# Fitting a minibinder to an Xcc1710-like domain

The site on this Xcc1710-like domain-containing protein from Alcaligenaceae mixes greasy side chains with charged and polar ones on a largely helical surface. A binder has to cover the former without stranding the latter away from water. The structures and outcomes here are all computed predictions, not laboratory measurements.

Target sequence: MLLQKENNPHLNTITAYGDDYVEINREKHHQSIWFMPEGTVQPLAITSVSQITPDTLRMLAGLDNVKQDPMAFLDGAAQVLPDNAPEVVLIGTGQRQQMLHPSLSVELLRLRIGVEVMDTSAAARTYNILMSEGRRVVAALLI

Starting minibinder: SPSPSERAFNALVFMLMYKVEKYDFDEEDMEKLRNAMRDFLRRLDEAKSDEEALRIVEEYTRIFLRLIEEYLQ

Folding the sequences together gives this model.
């Protein structure tokens, strides 16, 4: 399915998708990927929602360099986010919608980072909307 | 990319966050969780290898689960 005509060449724009691929800036990807509006499209070495871990979500949200503070959580203290933290992590679950266990998203939600989960074709359409609105989104599309 | 002990640590913290938000622990039980967390973090800071850190995370995962189960009983 073609989603839109070419527009901003500096941003990752989903230009088409099918059952086994997503096309970004007219380049087809046949394996799972993750990306932001700016930067390179990265491979994602998972093929199903069951492979998503808390570490996966931390990596997608750019929290690998942010030390977790479980004492602050237990004390009810606010945690500090990087300035470039995403507003939402968008997960495309593949050809069919699948569920993400709620415990996997708890840390992100406490940090006010949204986690949205839908099939990959819906995620592709949602990503383009968020990207065009200038929102800080990270997309992870299972293919 | 996170090491085995870092992955286990993240999993423990996520489990604990989920359980604490799901249940309404009173202050006495919250203080037990805080004390166990202080001991856990101290022992992790003293670990000399990823293998030792992983064993500590696994030990404290059981401790936290027991504290939560005692509340539920």
């Amino acid at each position: 399915m073609l989603l839109q005509k070419e527009n901003n060449p500096h941003l990752n724009t989903i230009t088409a998708y099918g059952d086994d691929y997503v096309e970004i800036n007219r380049e087809k990807h046949h394996q799972s990927i993750w990306f932001m509006p700016e930067g390179t499209v990265q491979p994602l070495a998972i093929t199903s929602v069951s492979q998503i871990t808390p570490d996966t979500l931390r990596m997608l949200a750019g929290l690998d360099n942010v030390k977790q503070d479980p004492m602050a959580f237990l004390d009810g203290a606010a945690q500090v986010l990087p300035d470039n933290a995403p507003e939402v992590v968008l997960i495309g679950t593949g050809q069919r919608q699948q569920m993400l266990h709620p415990s996997l998203s708890v840390e992100l939600l406490r940090l006010r980072i949204g986690v949205e989960v839908m099939d990959t074709s819906a995620a592709a359409r949602t990503y383009n909307i968020l990207m065009s609105e200038g929102r800080r989104v990270v997309a992870a599309l299972l293919i | 990319s996170p090491s085995p002990s870092e992955r286990a640590f993240n999993a423990l913290v996520f489990m604990l966050m989920y359980k604490v938000e799901k249940y309404d622990f009173d202050e006495e039980d919250m203080e037990k969780l805080r004390n166990a967390m202080r001991d856990f973090l101290r022992r992790l800071d003293e670990a000399k290898s990823d293998e030792e850190a992983l064993r500590i995370v696994e030990e404290y995962t059981r401790i936290f689960l027991r504290l939560i189960e005692e509340y539920l009983q």

The 73-residue binder meets the site with its first and second helices. Every mutation is in the binder, and each candidate is built on, and compared with, the best design so far.

## 1. E6D

E6, in the binder's first helix, has no steady contact with the target. With E6D, the complex is predicted to form about as readily. Aspartate keeps the charge and also makes no lasting contact, so the shortening probably goes unnoticed. E6 stays.

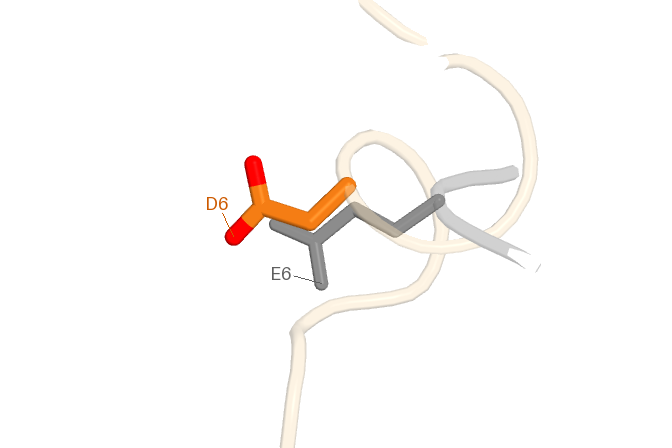
E6D, with no target residue near enough to draw; close-ups show old side chains in gray, new ones in orange and target residues in blue. Throughout, dashed lines are the polar contacts of just the one model drawn; the discussion ignores those that don't recur across predictions.

## 2. M17K

M17, in the first helix, lies against the target's F73 and E107. The predicted change in binding with M17K is a decrease, and the candidate has no reliable placement on the target. Lysine might pair with E107, but putting a charge beside F73 probably costs more. M17 stays.

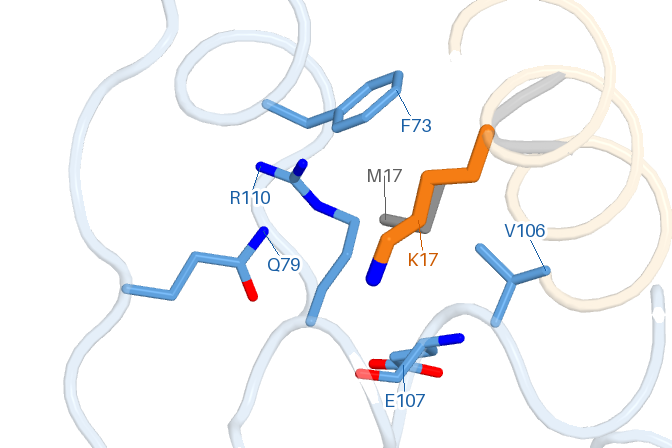
M17K laid onto the earlier design's pose, near target F73, V106, E107 and R110.

## 3. M37W

From the second helix, M37 touches the target's P70, M71 and L74. M37W is expected to weaken binding, and the pose becomes uncertain. A rigid indole may simply not fit where flexible methionine does, so M37 is kept.

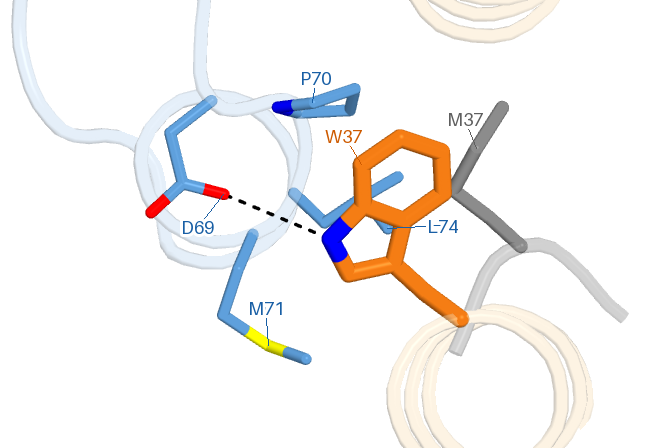
M37W with target P70, M71 and L74.

## 4. L33F

L33, also in the second helix, only grazes the target's L74. L33F leaves the binder on par with the best design so far in predicted binding. The ring does rest against L74, but the added contact apparently buys little, and the mutation is dropped.

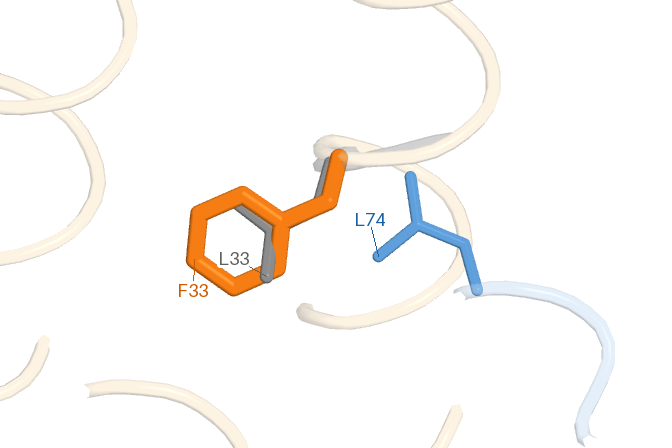
L33F beside target L74.

## 5. E21R

E21, in the first helix, lies along the target's R110 and forms a salt bridge with it. For E21R the computed verdict is a loss of binding, with no dependable pose. The mutation sets one positive charge against another, and repulsion is the likely cause. E21 stays.

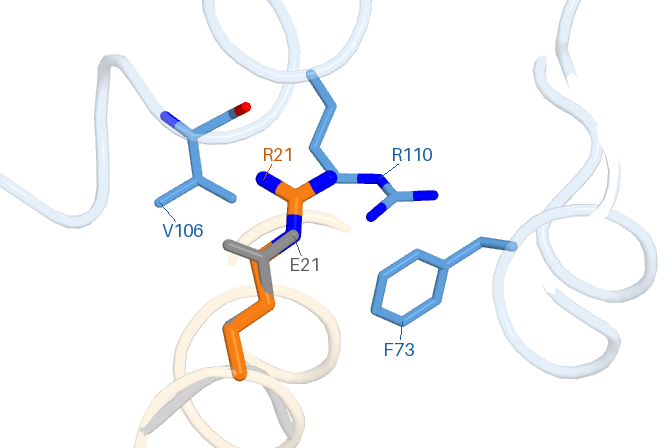
E21R laid onto the earlier design's pose, near target F73, V106 and R110.

## 6. M30N

M30 reaches from the second helix to the target's L74. With M30N, the binder is predicted to hold the target less firmly, and it cannot be placed with confidence. A polar amide is presumably a poor neighbour for this leucine, and asparagine is also a weak helix former. M30 is retained.

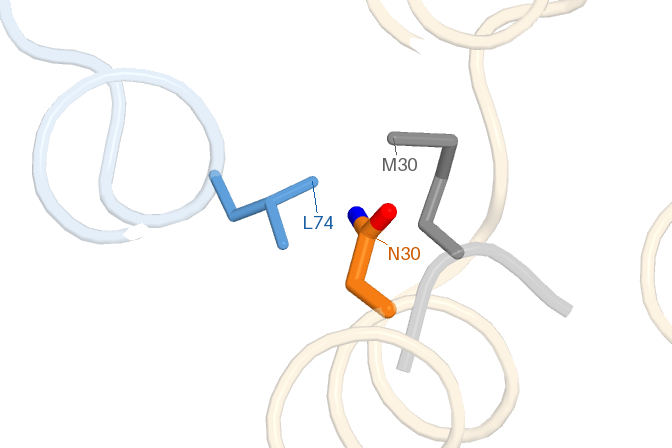
M30N beside target L74.

## 7. E6I

This candidate puts a branched hydrocarbon at E6, which has no regular partner on the target. With E6I, the complex is predicted to form less readily, and its arrangement is uncertain. The contacts do not explain this, though aspartate's tolerance suggests that a polar or acidic residue suits the position. E6 remains.

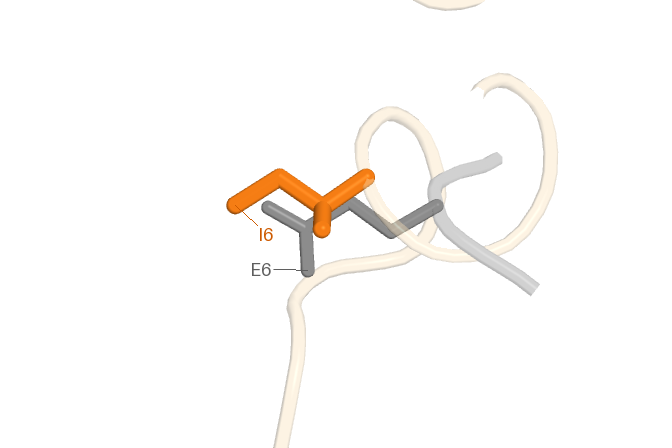
E6I, with no target residue close enough to draw.

## 8. F14N

F14, in the first helix, sits against the target's P54, R58 and E107. The predicted change with F14N is a large increase in binding, making this the best design so far.

N14 keeps P54 and picks up V106, leaving the charged R58 and E107. Nearby, the binder's M17 gains the target's R110, while its Y18 loses V106. My inference is that the ring was too bulky and nonpolar for this partly charged spot, and that a small amide lets the helix seat better.

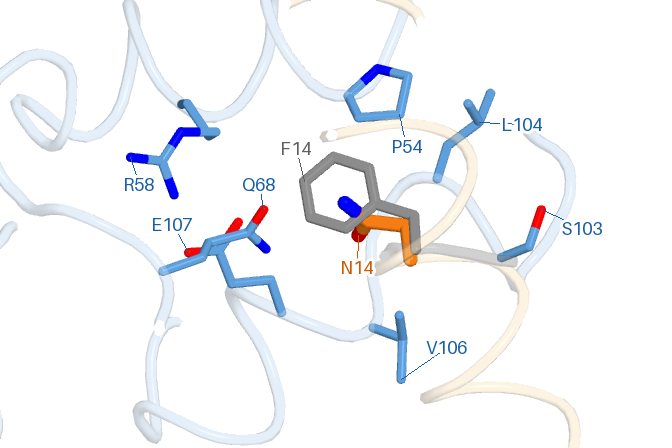
F14N among target P54, R58, Q68, V106 and E107.

## 9. M17E

In the design carrying N14, M17 contacts the target's F73, V106, E107 and R110. M17E is predicted to weaken binding sharply, leaving no trustworthy pose. A carboxylate here would probably be partly buried and close to E107, whatever R110 might offer. Both charges have now fared badly, which suggests a nonpolar position. M17 stays.

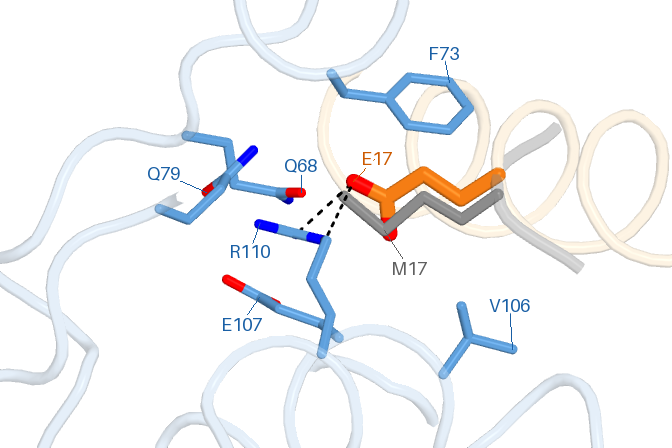
M17E with target F73, V106, E107 and R110.

## 10. Y18L

Y18, in the first helix, now lies across the target's H101, P102 and S103. In predicted binding, Y18L makes the candidate inferior to the best design so far.

Leucine touches S103 and V106 but no longer H101 or P102. The binder's N10 also loses its hydrogen bond to the target's D55, and N14 loses P54 and V106. The ring's reach may help position this whole stretch of helix, so Y18 is kept.

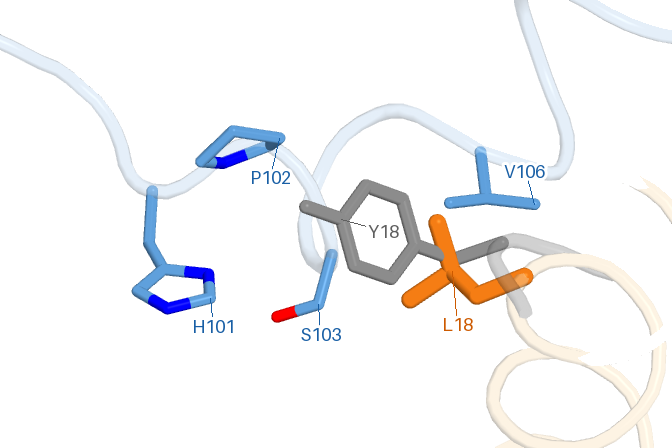
Y18L with target H101, P102, S103 and V106.

## 11. E21W

E21 still has its salt bridge to the target's R110. The computed call for E21W is essentially no change in binding. Tryptophan finds no steady partner, and the binder's N14 and L16 lose the target's V106 and L74, respectively. The bridge thus looks dispensable, which supports repulsion as the trouble with arginine. E21 is retained.

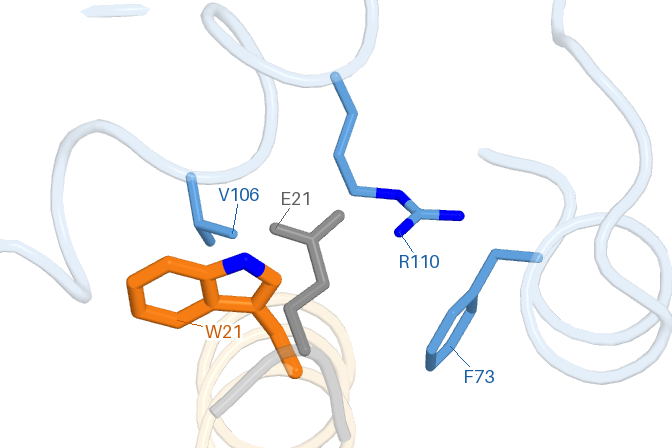
E21W near target F73, V106 and R110.

## 12. M30I

This mutation swaps M30, which touches the target's L74, for a shorter, branched side chain. With M30I, the binder is expected to hold on about as firmly.

Isoleucine only brushes L74; the binder's L33 gains that contact and L16 loses it, while N14 adds a hydrogen bond to the target's Q68. Set beside M30N, this suggests that nonpolar character matters more than reach. M30 stays.

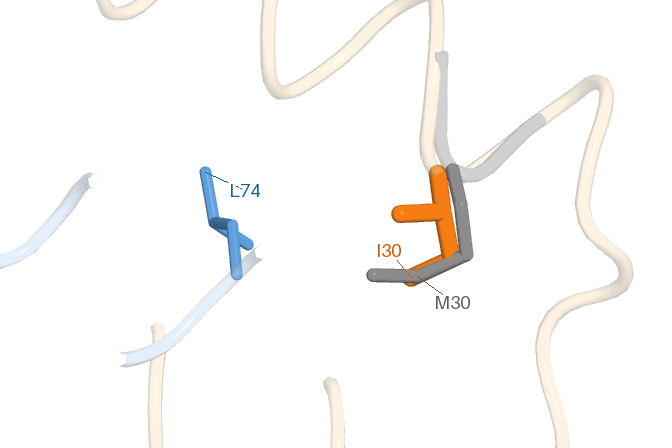
M30I beside target L74.

## 13. R38Q

R38, in the second helix, leans on the target's M71. With R38Q, the complex should form about as readily, according to the prediction. Glutamine keeps that contact, although the binder's N14 loses the target's V106. The positive charge seems unnecessary, but with nothing gained, R38 stays.

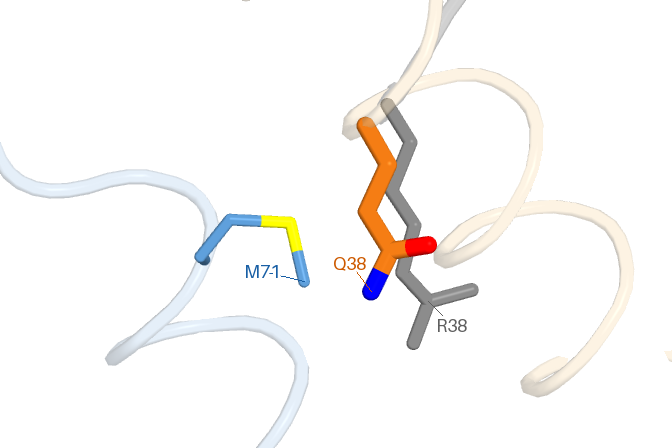
R38Q beside target M71.

## 14. Y18F

Y18F removes just the hydroxyl from the ring that covers the target's H101, P102 and S103. The predicted change in binding is negligible. Phenylalanine keeps the same partners, so, given the leucine result, the ring is probably what counts. Y18 remains.

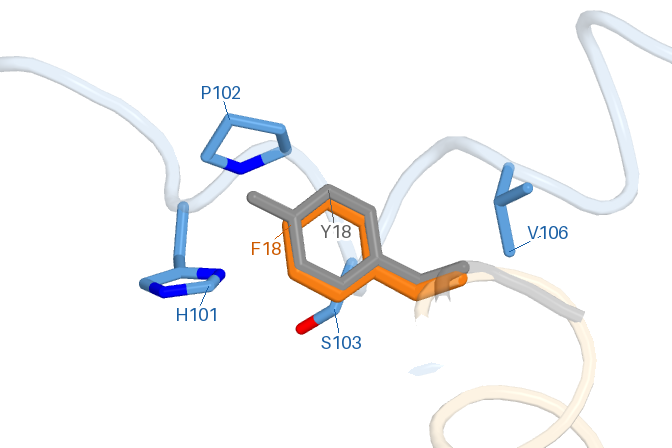
Y18F with target H101, P102, S103 and V106.

## 15. M17I

M17 still sits among the target's F73, V106, E107 and R110. M17I is predicted to strengthen binding, and it joins N14 in the best design so far.

Isoleucine keeps F73, V106 and R110 but leaves E107. Around it, the binder's N14 gains a hydrogen bond to the target's Q68, Y18 regains V106, and E21 reaches F73. A compact hydrocarbon probably fills the nonpolar part of this site while letting its neighbours settle closer.

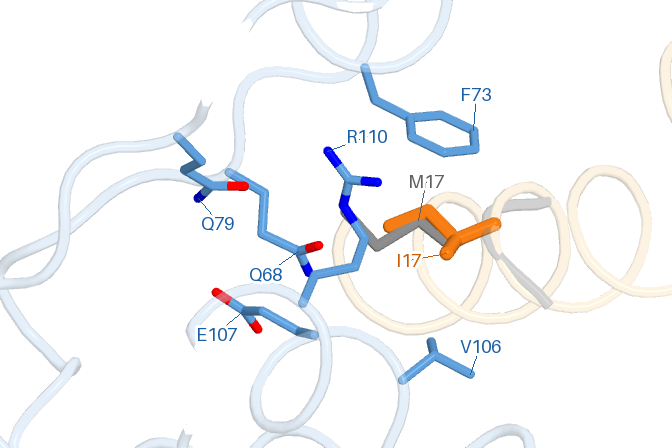
M17I with target Q68, F73, V106, E107 and R110.

## 16. L33T

In the current design, L33 is in contact with the target's L74. In predicted binding, L33T makes the candidate superior to the best design so far, and it is carried forward with N14 and I17.

Threonine still touches L74, while the binder's L16 loses that residue and L41 loses the target's M71. These contacts do not account for the gain. A smaller side chain may let the helices adjust, although the larger phenylalanine was tolerated earlier.

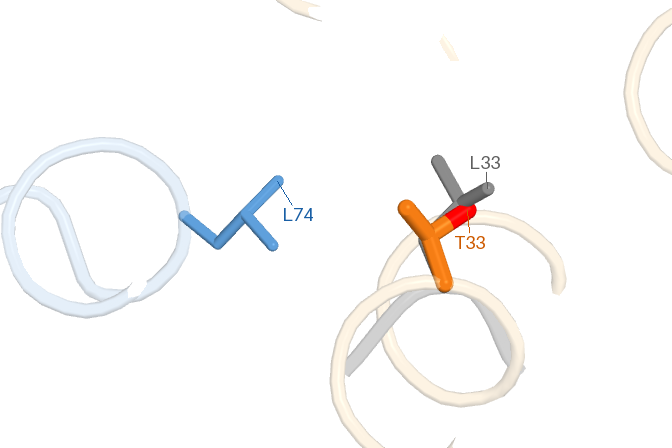
L33T beside target L74.

## 17. F9Y

F9, in the first helix, rests on the target's P70. The computed verdict on F9Y is a large loss of binding.

Tyrosine leaves P70 for K67 and Q68, hydrogen bonding to the Q68 backbone. Meanwhile the target's D55 loses both its contact with the binder's P2 and its hydrogen bond with N10, and the binder's N14 comes off P54. Satisfying the new hydroxyl seems to pull the helix out of place. F9 is kept.

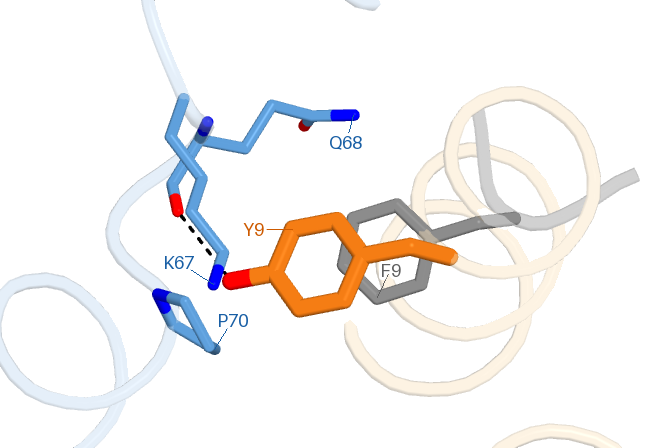
F9Y with target K67, Q68 and P70.

## 18. D29I

D29, in the second helix, makes no steady contact with the target. With D29I, the binder is predicted to hold the target about as firmly. Isoleucine makes none either, so the position probably lies outside the interface. D29 stays.

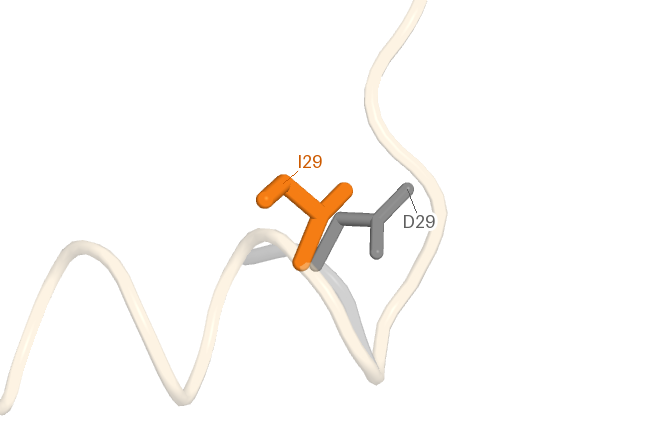
D29I, with no target residue close enough to draw.

## What this target wants

The best design overall is F14N+M17I+L33T, with a confidently modelled interface and far better predicted binding than the start.

Final sequence: SPSPSERAFNALVNMLIYKVEKYDFDEEDMEKTRNAMRDFLRRLDEAKSDEEALRIVEEYTRIFLRLIEEYLQ

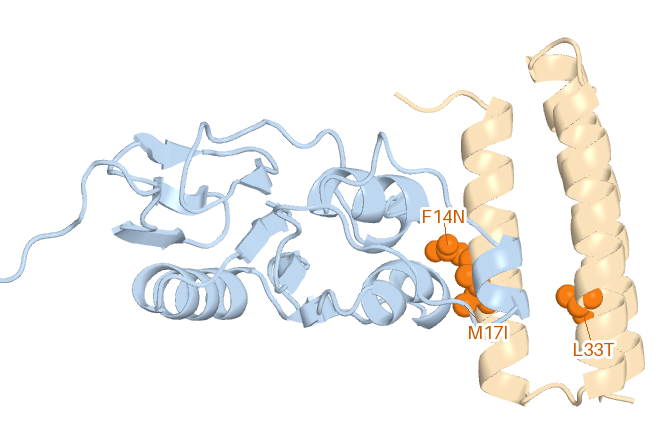
The final complex, target in pale blue and binder in pale orange, with side chains that differ from the start as orange spheres.

On the first helix, the predictions favor a small polar residue at 14, where asparagine ends up hydrogen bonding to the target's Q68 and the backbone of S103 and L104. They favor a compact hydrocarbon at 17 against F73 and V106, phenylalanine at 9 on P70, and an aromatic ring at 18 over H101 to S103. The binder's N10, never varied, hydrogen bonds to the target's D55 and Q68.

The second helix covers the target's P70, M71 and L74. Here the predictions favor methionine over tryptophan at 37, a nonpolar residue at 30 and threonine at 33. The binder's R34, also untested, forms a salt bridge with the target's D75, while positions 29 and 38 tolerate the changes tried.

The predictions argue against either charge at 17, arginine at 21, a hydroxyl on the ring at 9, and isoleucine at 6. An extra contact or hydrogen bond is no guarantee of better predicted binding, especially when it costs a neighbour its own.